Interviewer: A tyrosine sits among charged side chains at this site on our target, a DUF2087 domain-containing protein from Gemella.

The target reads: MEEIKVKYFKEGKLMTIPKKEKNKISVLQLVLQMLKEKSLEFTEKELNEAIKEIYPDYSLIRRYLVDYKFLERDNYGKMYKIVGEKDE

The starting minibinder reads: QSMEELIKMVIRHQIEIIVAKKALKKKGLSKKIRKKLESKLSDYEHDLEQVKQELEGNEDFIKFVKSQ

The two are predicted to dock like this:
């Protein structure tokens, strides 16, 4: 994880999305951890703004996080929640 | 977000929409697959509109348009 952070992040910003699946998952997990520091739930606007602080193409990152099941979106697309955190 | 990054995002979304619309025109799509493609298309169109608005508000883009 530290090697992934050194290779792909600079000053808290993601510089590139890895092509290899294993590295991409590791990067997305680091992004998810940074989001967890802010909240376990986001509106779409809050999520986009939080991702913009990390990577400029926020819609791409948001879609990856949902596709890889790190986030789930409600049926109306209004709220995003971190998957696997049972809240309590 | 630079003007260049926003333009790349617009182009990517436009391509995604074209591909999704082509896929929706194929014969023999199951109802499940059609529903997923329609949902993806709706998401792409929603995000495209937001990115276009961000580009239209971008300082460098405004200067570029005024120089035409």
């Amino acid at each position: 994880m530290e090697e992934i952070k050194v290779k792909y992040f600079k000053e808290g910003k993601l510089m590139t999305i890895p092509k290899k699946e294993k590295n991409k998952i590791s990067v997305l997990q680091l992004v998810l951890q940074m989001l967890k520091e802010k909240s376990l739930e986001f509106t779409e606007k809050e999520l986009n703004e939080a991702i913009k602080e990390i990577y400029p193409d926020y819609s791409l990152i948001r879609r990856y996080l949902v596709d890889y099941k790190f986030l789930e979106r409600d049926n109306y697309g209004k709220m995003y929640k971190i998957v696997g955190e049972k809240d309590e | 977000q630079s003007m260049e990054e926003l333009i790349k995002m617009v182009i990517r979304h436009q391509i995604e929409i074209i591909v999704a619309k082509k896929a929706l025109k194929k014969k023999g799509l199951s109802k499940k697959i059609r529903k997923k493609l329609e949902s993806k298309l709706s998401d792409y169109e929603h995000d495209l509109e937001q990115v276009k608005q961000e580009l239209e508000g971008n300082e460098d883009f405004i200067k570029f348009v005024k120089s035409q």

How do they meet?

Designer: Every structure and change in binding here is predicted, not measured. The binder's first helix lies against the target's Pro56 to Arg63, a stretch including that tyrosine, Tyr58. Its second also reaches the target's Glu44, Lys52 and Arg73.

Interviewer: Take the binder's swaps in turn. What does valine 51 to alanine do?

Designer: It is computed to be favorable and becomes the current lead. Val51, on the second helix, only grazes target Tyr58, and alanine makes no lasting contact. A smaller side chain may let the helix settle beside the ring.

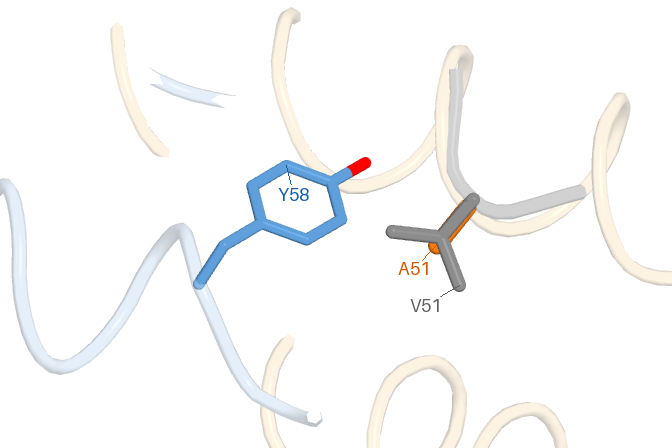
Valine 51 to alanine beside target Tyr58, with the old side chain gray, the new orange and the target blue. Dashes in these pictures mark polar contacts in a single prediction; some don't hold up in repeat predictions, and the text doesn't count them.

Interviewer: And glutamate 5 to arginine, aspartate 43 to asparagine and aspartate 47 to proline?

Designer: Together they are computed to be strongly unfavorable, leaving no reliable bound arrangement. Glu5 rests on target Pro56, Asp43 pairs with target Arg73, and Asp47 with target Arg62 and Arg63. Removing acids that face arginines probably hurts, though this trial cannot apportion blame.

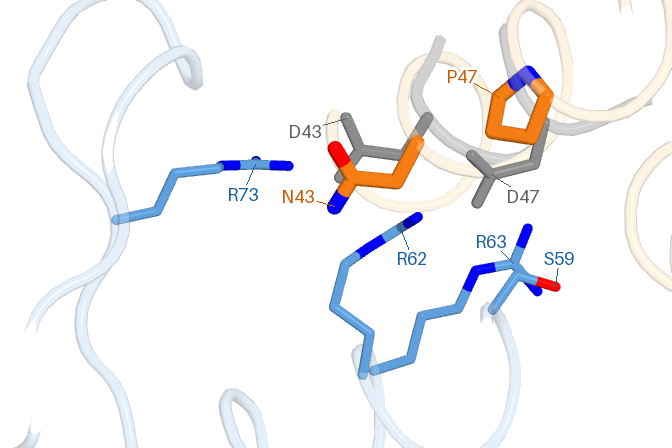
Aspartate 47 to proline and aspartate 43 to asparagine, overlaid on the earlier pose near target Arg62, Arg63 and Arg73.

Interviewer: What about glutamine 1 to lysine, arginine 12 to tyrosine and aspartate 43 to tyrosine?

Designer: That trial is computed to be very unfavorable, and the binder's placement becomes uncertain. In the current lead, Gln1 hydrogen-bonds to the backbone of target Pro56, while Arg12 and Asp43 form salt bridges with target Asp57 and Arg73. Uncharged tyrosines can replace neither bridge.

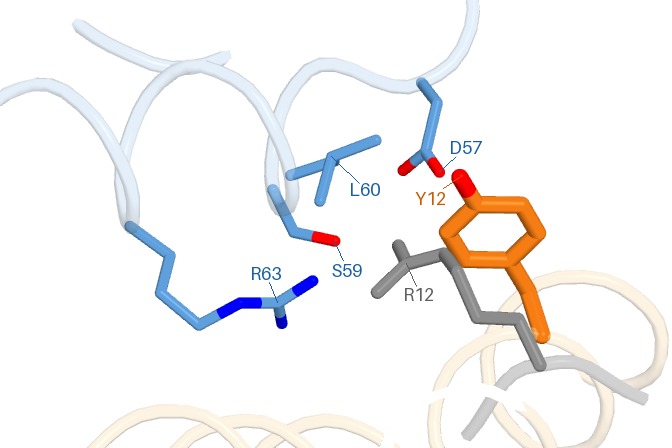
Arginine 12 to tyrosine near target Asp57, Ser59, Leu60 and Arg63.

Interviewer: Aspartate 47 to proline by itself?

Designer: Alone, it is computed to be strongly unfavorable, with no dependable pose. Asp47 lies against target Ser59 and bridges two arginines. Proline removes the charge and lacks the backbone hydrogen a helix needs, so both pairing and shape may suffer.

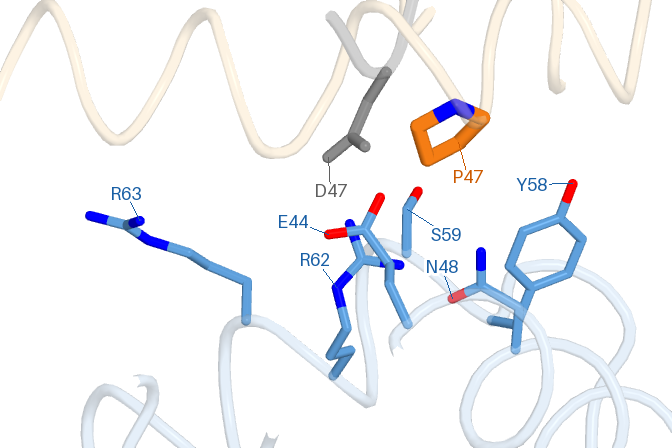
Aspartate 47 to proline near target Ser59, Arg62 and Arg63.

Interviewer: How does glutamate 16 to valine fare?

Designer: The swap is computed to be highly unfavorable, and no clear docking emerges. Glu16 reaches from the first helix to target Arg63, a salt bridge that short, nonpolar valine cannot make.

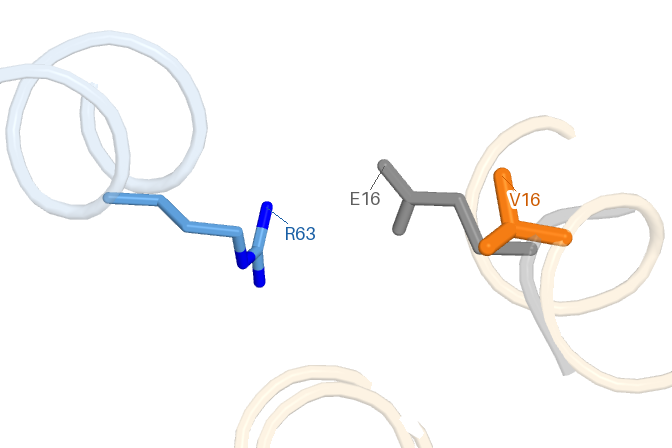
Glutamate 16 to valine beside target Arg63.

Interviewer: And arginine 12 to leucine?

Designer: It is computed to be unfavorable. Arg12 does three jobs on the target: pairing with Asp57, hydrogen-bonding to Ser59 and leaning on Leu60. Leucine merely brushes Asp57, suggesting that hydrocarbon alone cannot replace arginine's reach and charged tip.

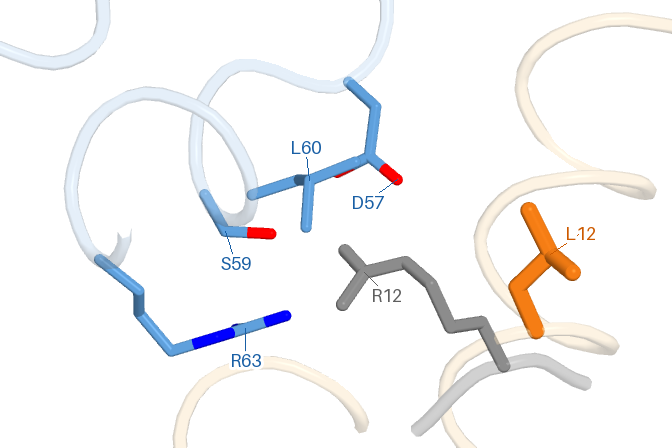
Arginine 12 to leucine near target Asp57, Ser59 and Leu60.

Interviewer: What happens with glutamine 50 to isoleucine?

Designer: This one is computed to be favorable and is kept. Gln50 touches and hydrogen-bonds to target Tyr58, whereas isoleucine only skims that residue and target Glu44. The contacts do not explain the gain.

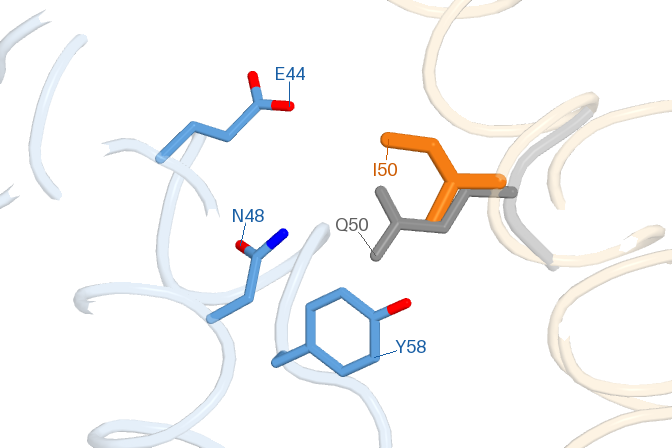
Glutamine 50 to isoleucine near target Glu44, Asn48 and Tyr58.

Interviewer: Histidine 13 to methionine, with glutamate 16 to aspartate?

Designer: The pair, computed to be favorable, joins the current lead. Methionine gives up histidine's hydrogen bonds to target Ser59 and Arg63 and just grazes the serine, while the shorter Asp16 keeps its bridge to that arginine. Ser59 now hydrogen-bonds to binder Asp47 instead of Arg12. Either swap could be responsible.

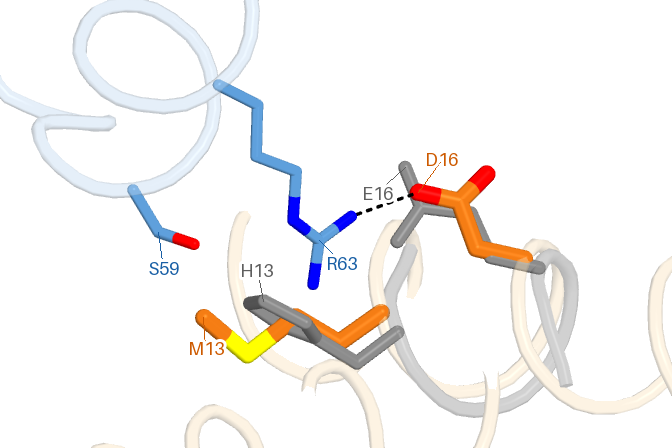
Histidine 13 to methionine and glutamate 16 to aspartate beside target Ser59 and Arg63.

Interviewer: What of aspartate 16 to glutamate, plus glutamate 56 to leucine?

Designer: That combination is computed to be unfavorable. Position 16 loses its bridge to target Arg63, which pairs with binder Asp43 instead. Binder position 56 has no stable contact either way. The shorter acid may fit better here, but its effect is not isolated.

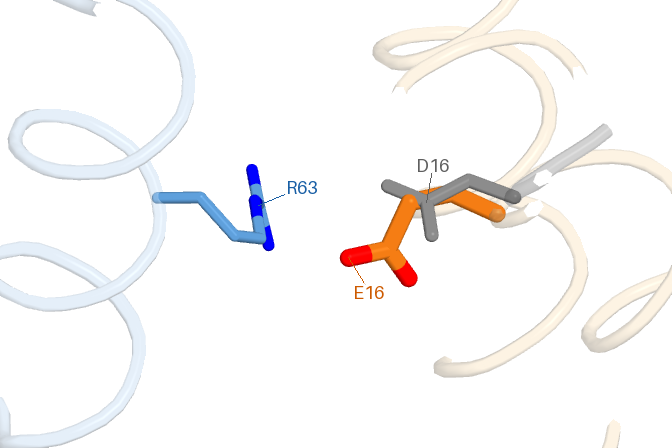
Aspartate 16 to glutamate beside target Arg63.

Interviewer: Consider glutamate 5 to aspartate, arginine 12 to lysine and glutamine 53 to glutamate.

Designer: They are computed to be strongly unfavorable, without a trustworthy pose. Aspartate shortens the side chain resting on target Pro56. Lysine keeps the charge facing target Asp57 but lacks arginine's broad hydrogen-bonding tip. Gln53 has no steady contact, yet its swap adds charge. Any could contribute.

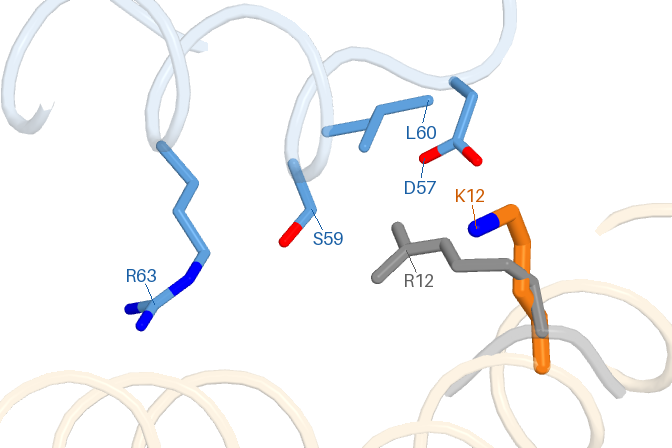
Arginine 12 to lysine near target Asp57, Ser59 and Leu60.

Interviewer: And methionine 13 to leucine, valine 19 to methionine and aspartate 43 to glutamate?

Designer: This set is computed to be favorable, and all three carry forward. Leu13 still grazes target Ser59, and position 19 makes no lasting contact. The longer Glu43 switches from target Arg73 to Arg62. Binder Lys40 gains a bridge to target Asp67, and binder Arg12 regains its bond to Ser59. That richer polar network may explain the shared gain.

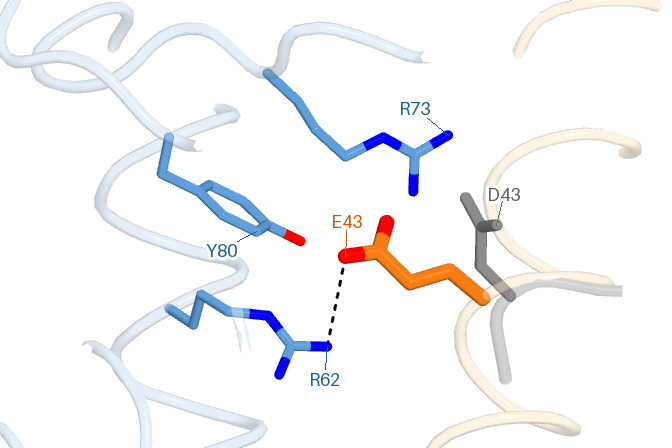
Aspartate 43 to glutamate near target Arg62, Arg73 and Tyr80.

Interviewer: How about leucine 13 to histidine, glutamate 43 to methionine and isoleucine 50 to glutamine?

Designer: The trial is computed to be very unfavorable. His13 recovers hydrogen bonds to target Ser59 and Arg63, and Gln50 makes only glancing contacts. Met43 lies against target Arg63, forfeiting the Arg62 bridge, while binder Asp47 gains a bridge to Arg63 but loses its Ser59 hydrogen bond. The losses may outweigh the additions.

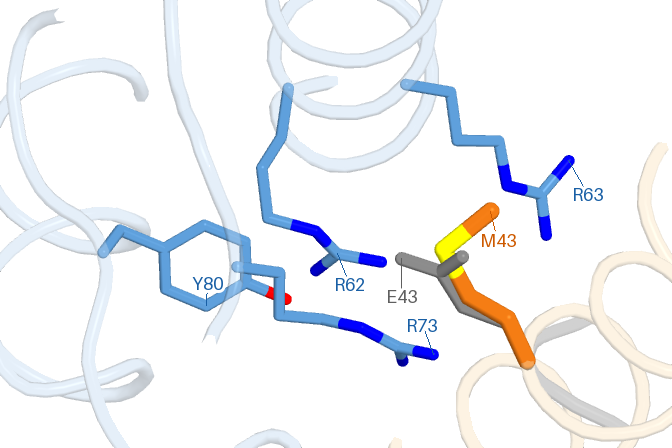
Glutamate 43 to methionine near target Arg62, Arg63 and Arg73.

Interviewer: Aspartate 47 to glutamine, isoleucine 50 to leucine and glutamate 54 to aspartate?

Designer: These are computed to be highly unfavorable, with no settled placement. Glutamine removes a charge facing target Arg62, leucine reshapes a light contact, and aspartate shortens the acid reaching target Lys52 and Tyr58. Their effects cannot be separated here.

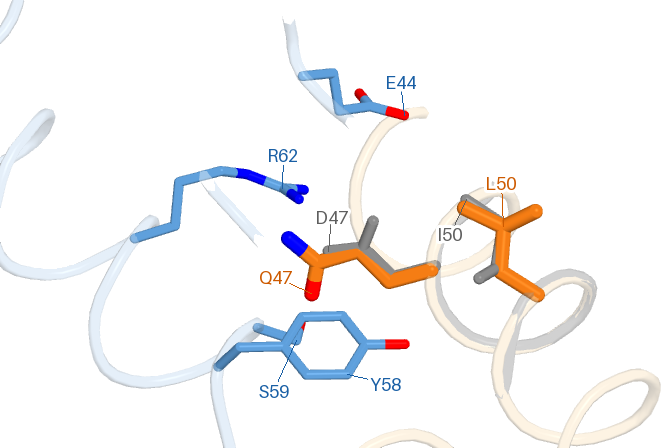
Aspartate 47 to glutamine and isoleucine 50 to leucine, overlaid on the earlier pose near target Glu44, Tyr58 and Arg62.

Interviewer: What does methionine 9 to asparagine do?

Designer: It is computed to be strongly unfavorable, and the docking becomes unreliable. Met9, on the first helix, nestles against target Asp57 and Tyr58. Shorter, polar asparagine probably cannot cover that surface.

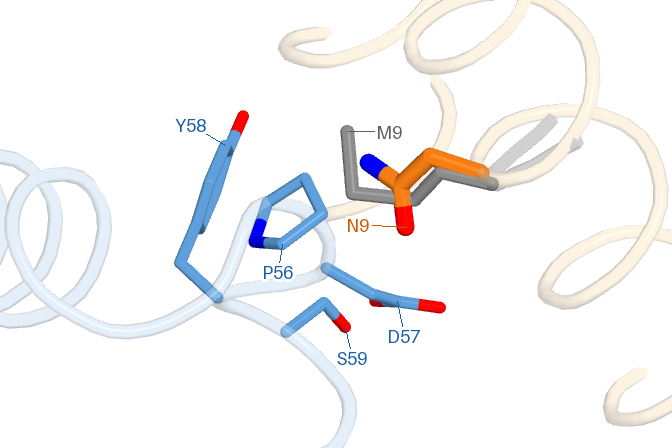
Methionine 9 to asparagine, overlaid on the earlier pose near target Asp57 and Tyr58.

Interviewer: And arginine 12 to tyrosine, glutamate 43 to tyrosine and histidine 46 to aspartate?

Designer: Jointly they are computed to be very unfavorable, yielding no credible pose. The tyrosines remove the charges that pair with target Asp57 and Arg62. His46 touches and hydrogen-bonds to target Glu44, which an aspartate might repel.

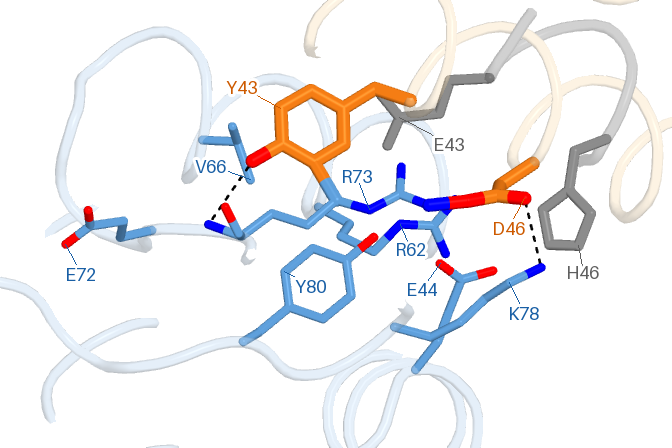
Glutamate 43 to tyrosine and histidine 46 to aspartate near target Glu44, Arg62 and Tyr80.

Interviewer: What about alanine 51 to leucine?

Designer: That swap is computed to be strongly unfavorable. Leucine presses on target Tyr58, which alanine hardly reaches, but binder Glu54 loses its own packing there and its bridge to target Lys52. Since alanine also outperforms valine, bulk here seems to crowd the interface.

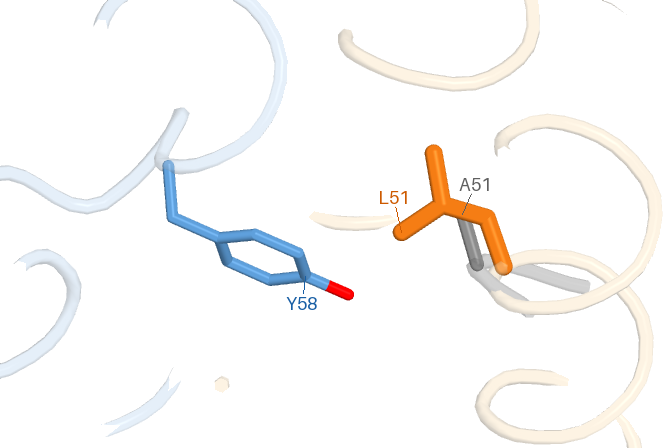
Alanine 51 to leucine beside target Tyr58.

Interviewer: Aspartate 47 to glutamine on its own?

Designer: It is computed to be highly unfavorable, leaving the pose undetermined. Asp47 hydrogen-bonds to target Ser59 and pairs with Arg62. Glutamine suits helices, unlike proline, so the short acid itself appears to matter, despite target Glu44 nearby.

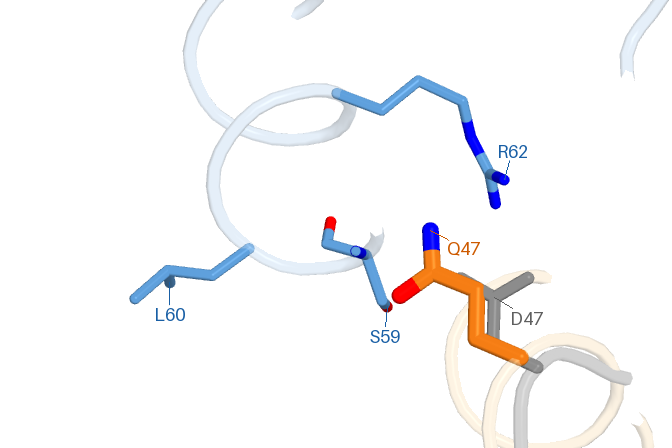
Aspartate 47 to glutamine, overlaid on the earlier pose near target Ser59 and Arg62.

Interviewer: And glutamate 5 to histidine, arginine 12 to methionine and alanine 51 to glutamate?

Designer: The three are computed to be very unfavorable, with no reliable docking. They alter the contact with target Pro56, remove the charge facing target Asp57 and add bulk beside target Tyr58. The latter two echo earlier single-swap setbacks, though neither is isolated here.

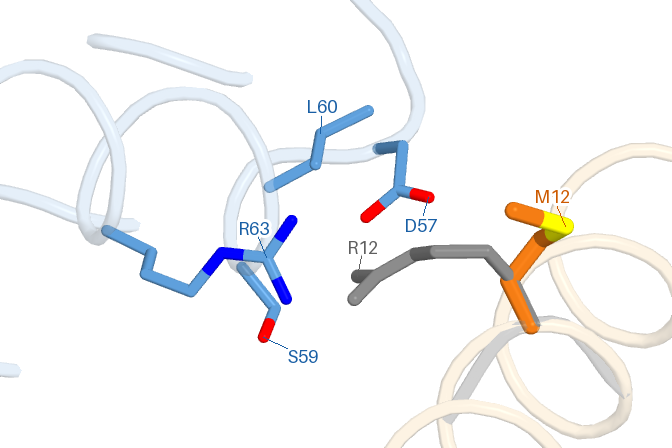
Arginine 12 to methionine, overlaid on the earlier pose near target Asp57, Ser59 and Leu60.

Interviewer: Which design comes out best?

Designer: The current lead, carrying Leu13, Asp16, Met19, Glu43, Ile50 and Ala51. It is computed to be far more favorable than the start, with a confidently predicted interface.

Its sequence is: QSMEELIKMVIRLQIDIIMAKKALKKKGLSKKIRKKLESKLSEYEHDLEIAKQELEGNEDFIKFVKSQ

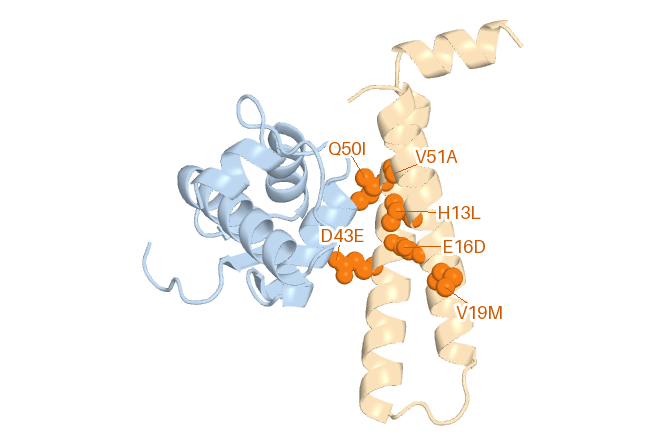
The final complex, with the target pale blue, the binder pale orange and side chains that differ from the start as orange spheres.

Interviewer: So what does this target want from a binder?

Designer: On the first helix, the predictions favor a long nonpolar Met9 against target Asp57 and Tyr58, and Arg12 spanning target Asp57, Ser59 and Leu60. They also favor an acid at 16, although its bridge to target Arg63 is not among the final contacts.

On the second, they favor Asp47 and, less certainly, Glu43 facing target Arg62, with a small Ala51 beside target Tyr58. Binder Lys40, His46 and Glu54 add polar links to target Asp67, Glu44 and Lys52 respectively, though none is tested alone. The predictions argue against neutralizing 16 or 47, replacing Arg12, putting a short polar residue at 9, or adding bulk at 51.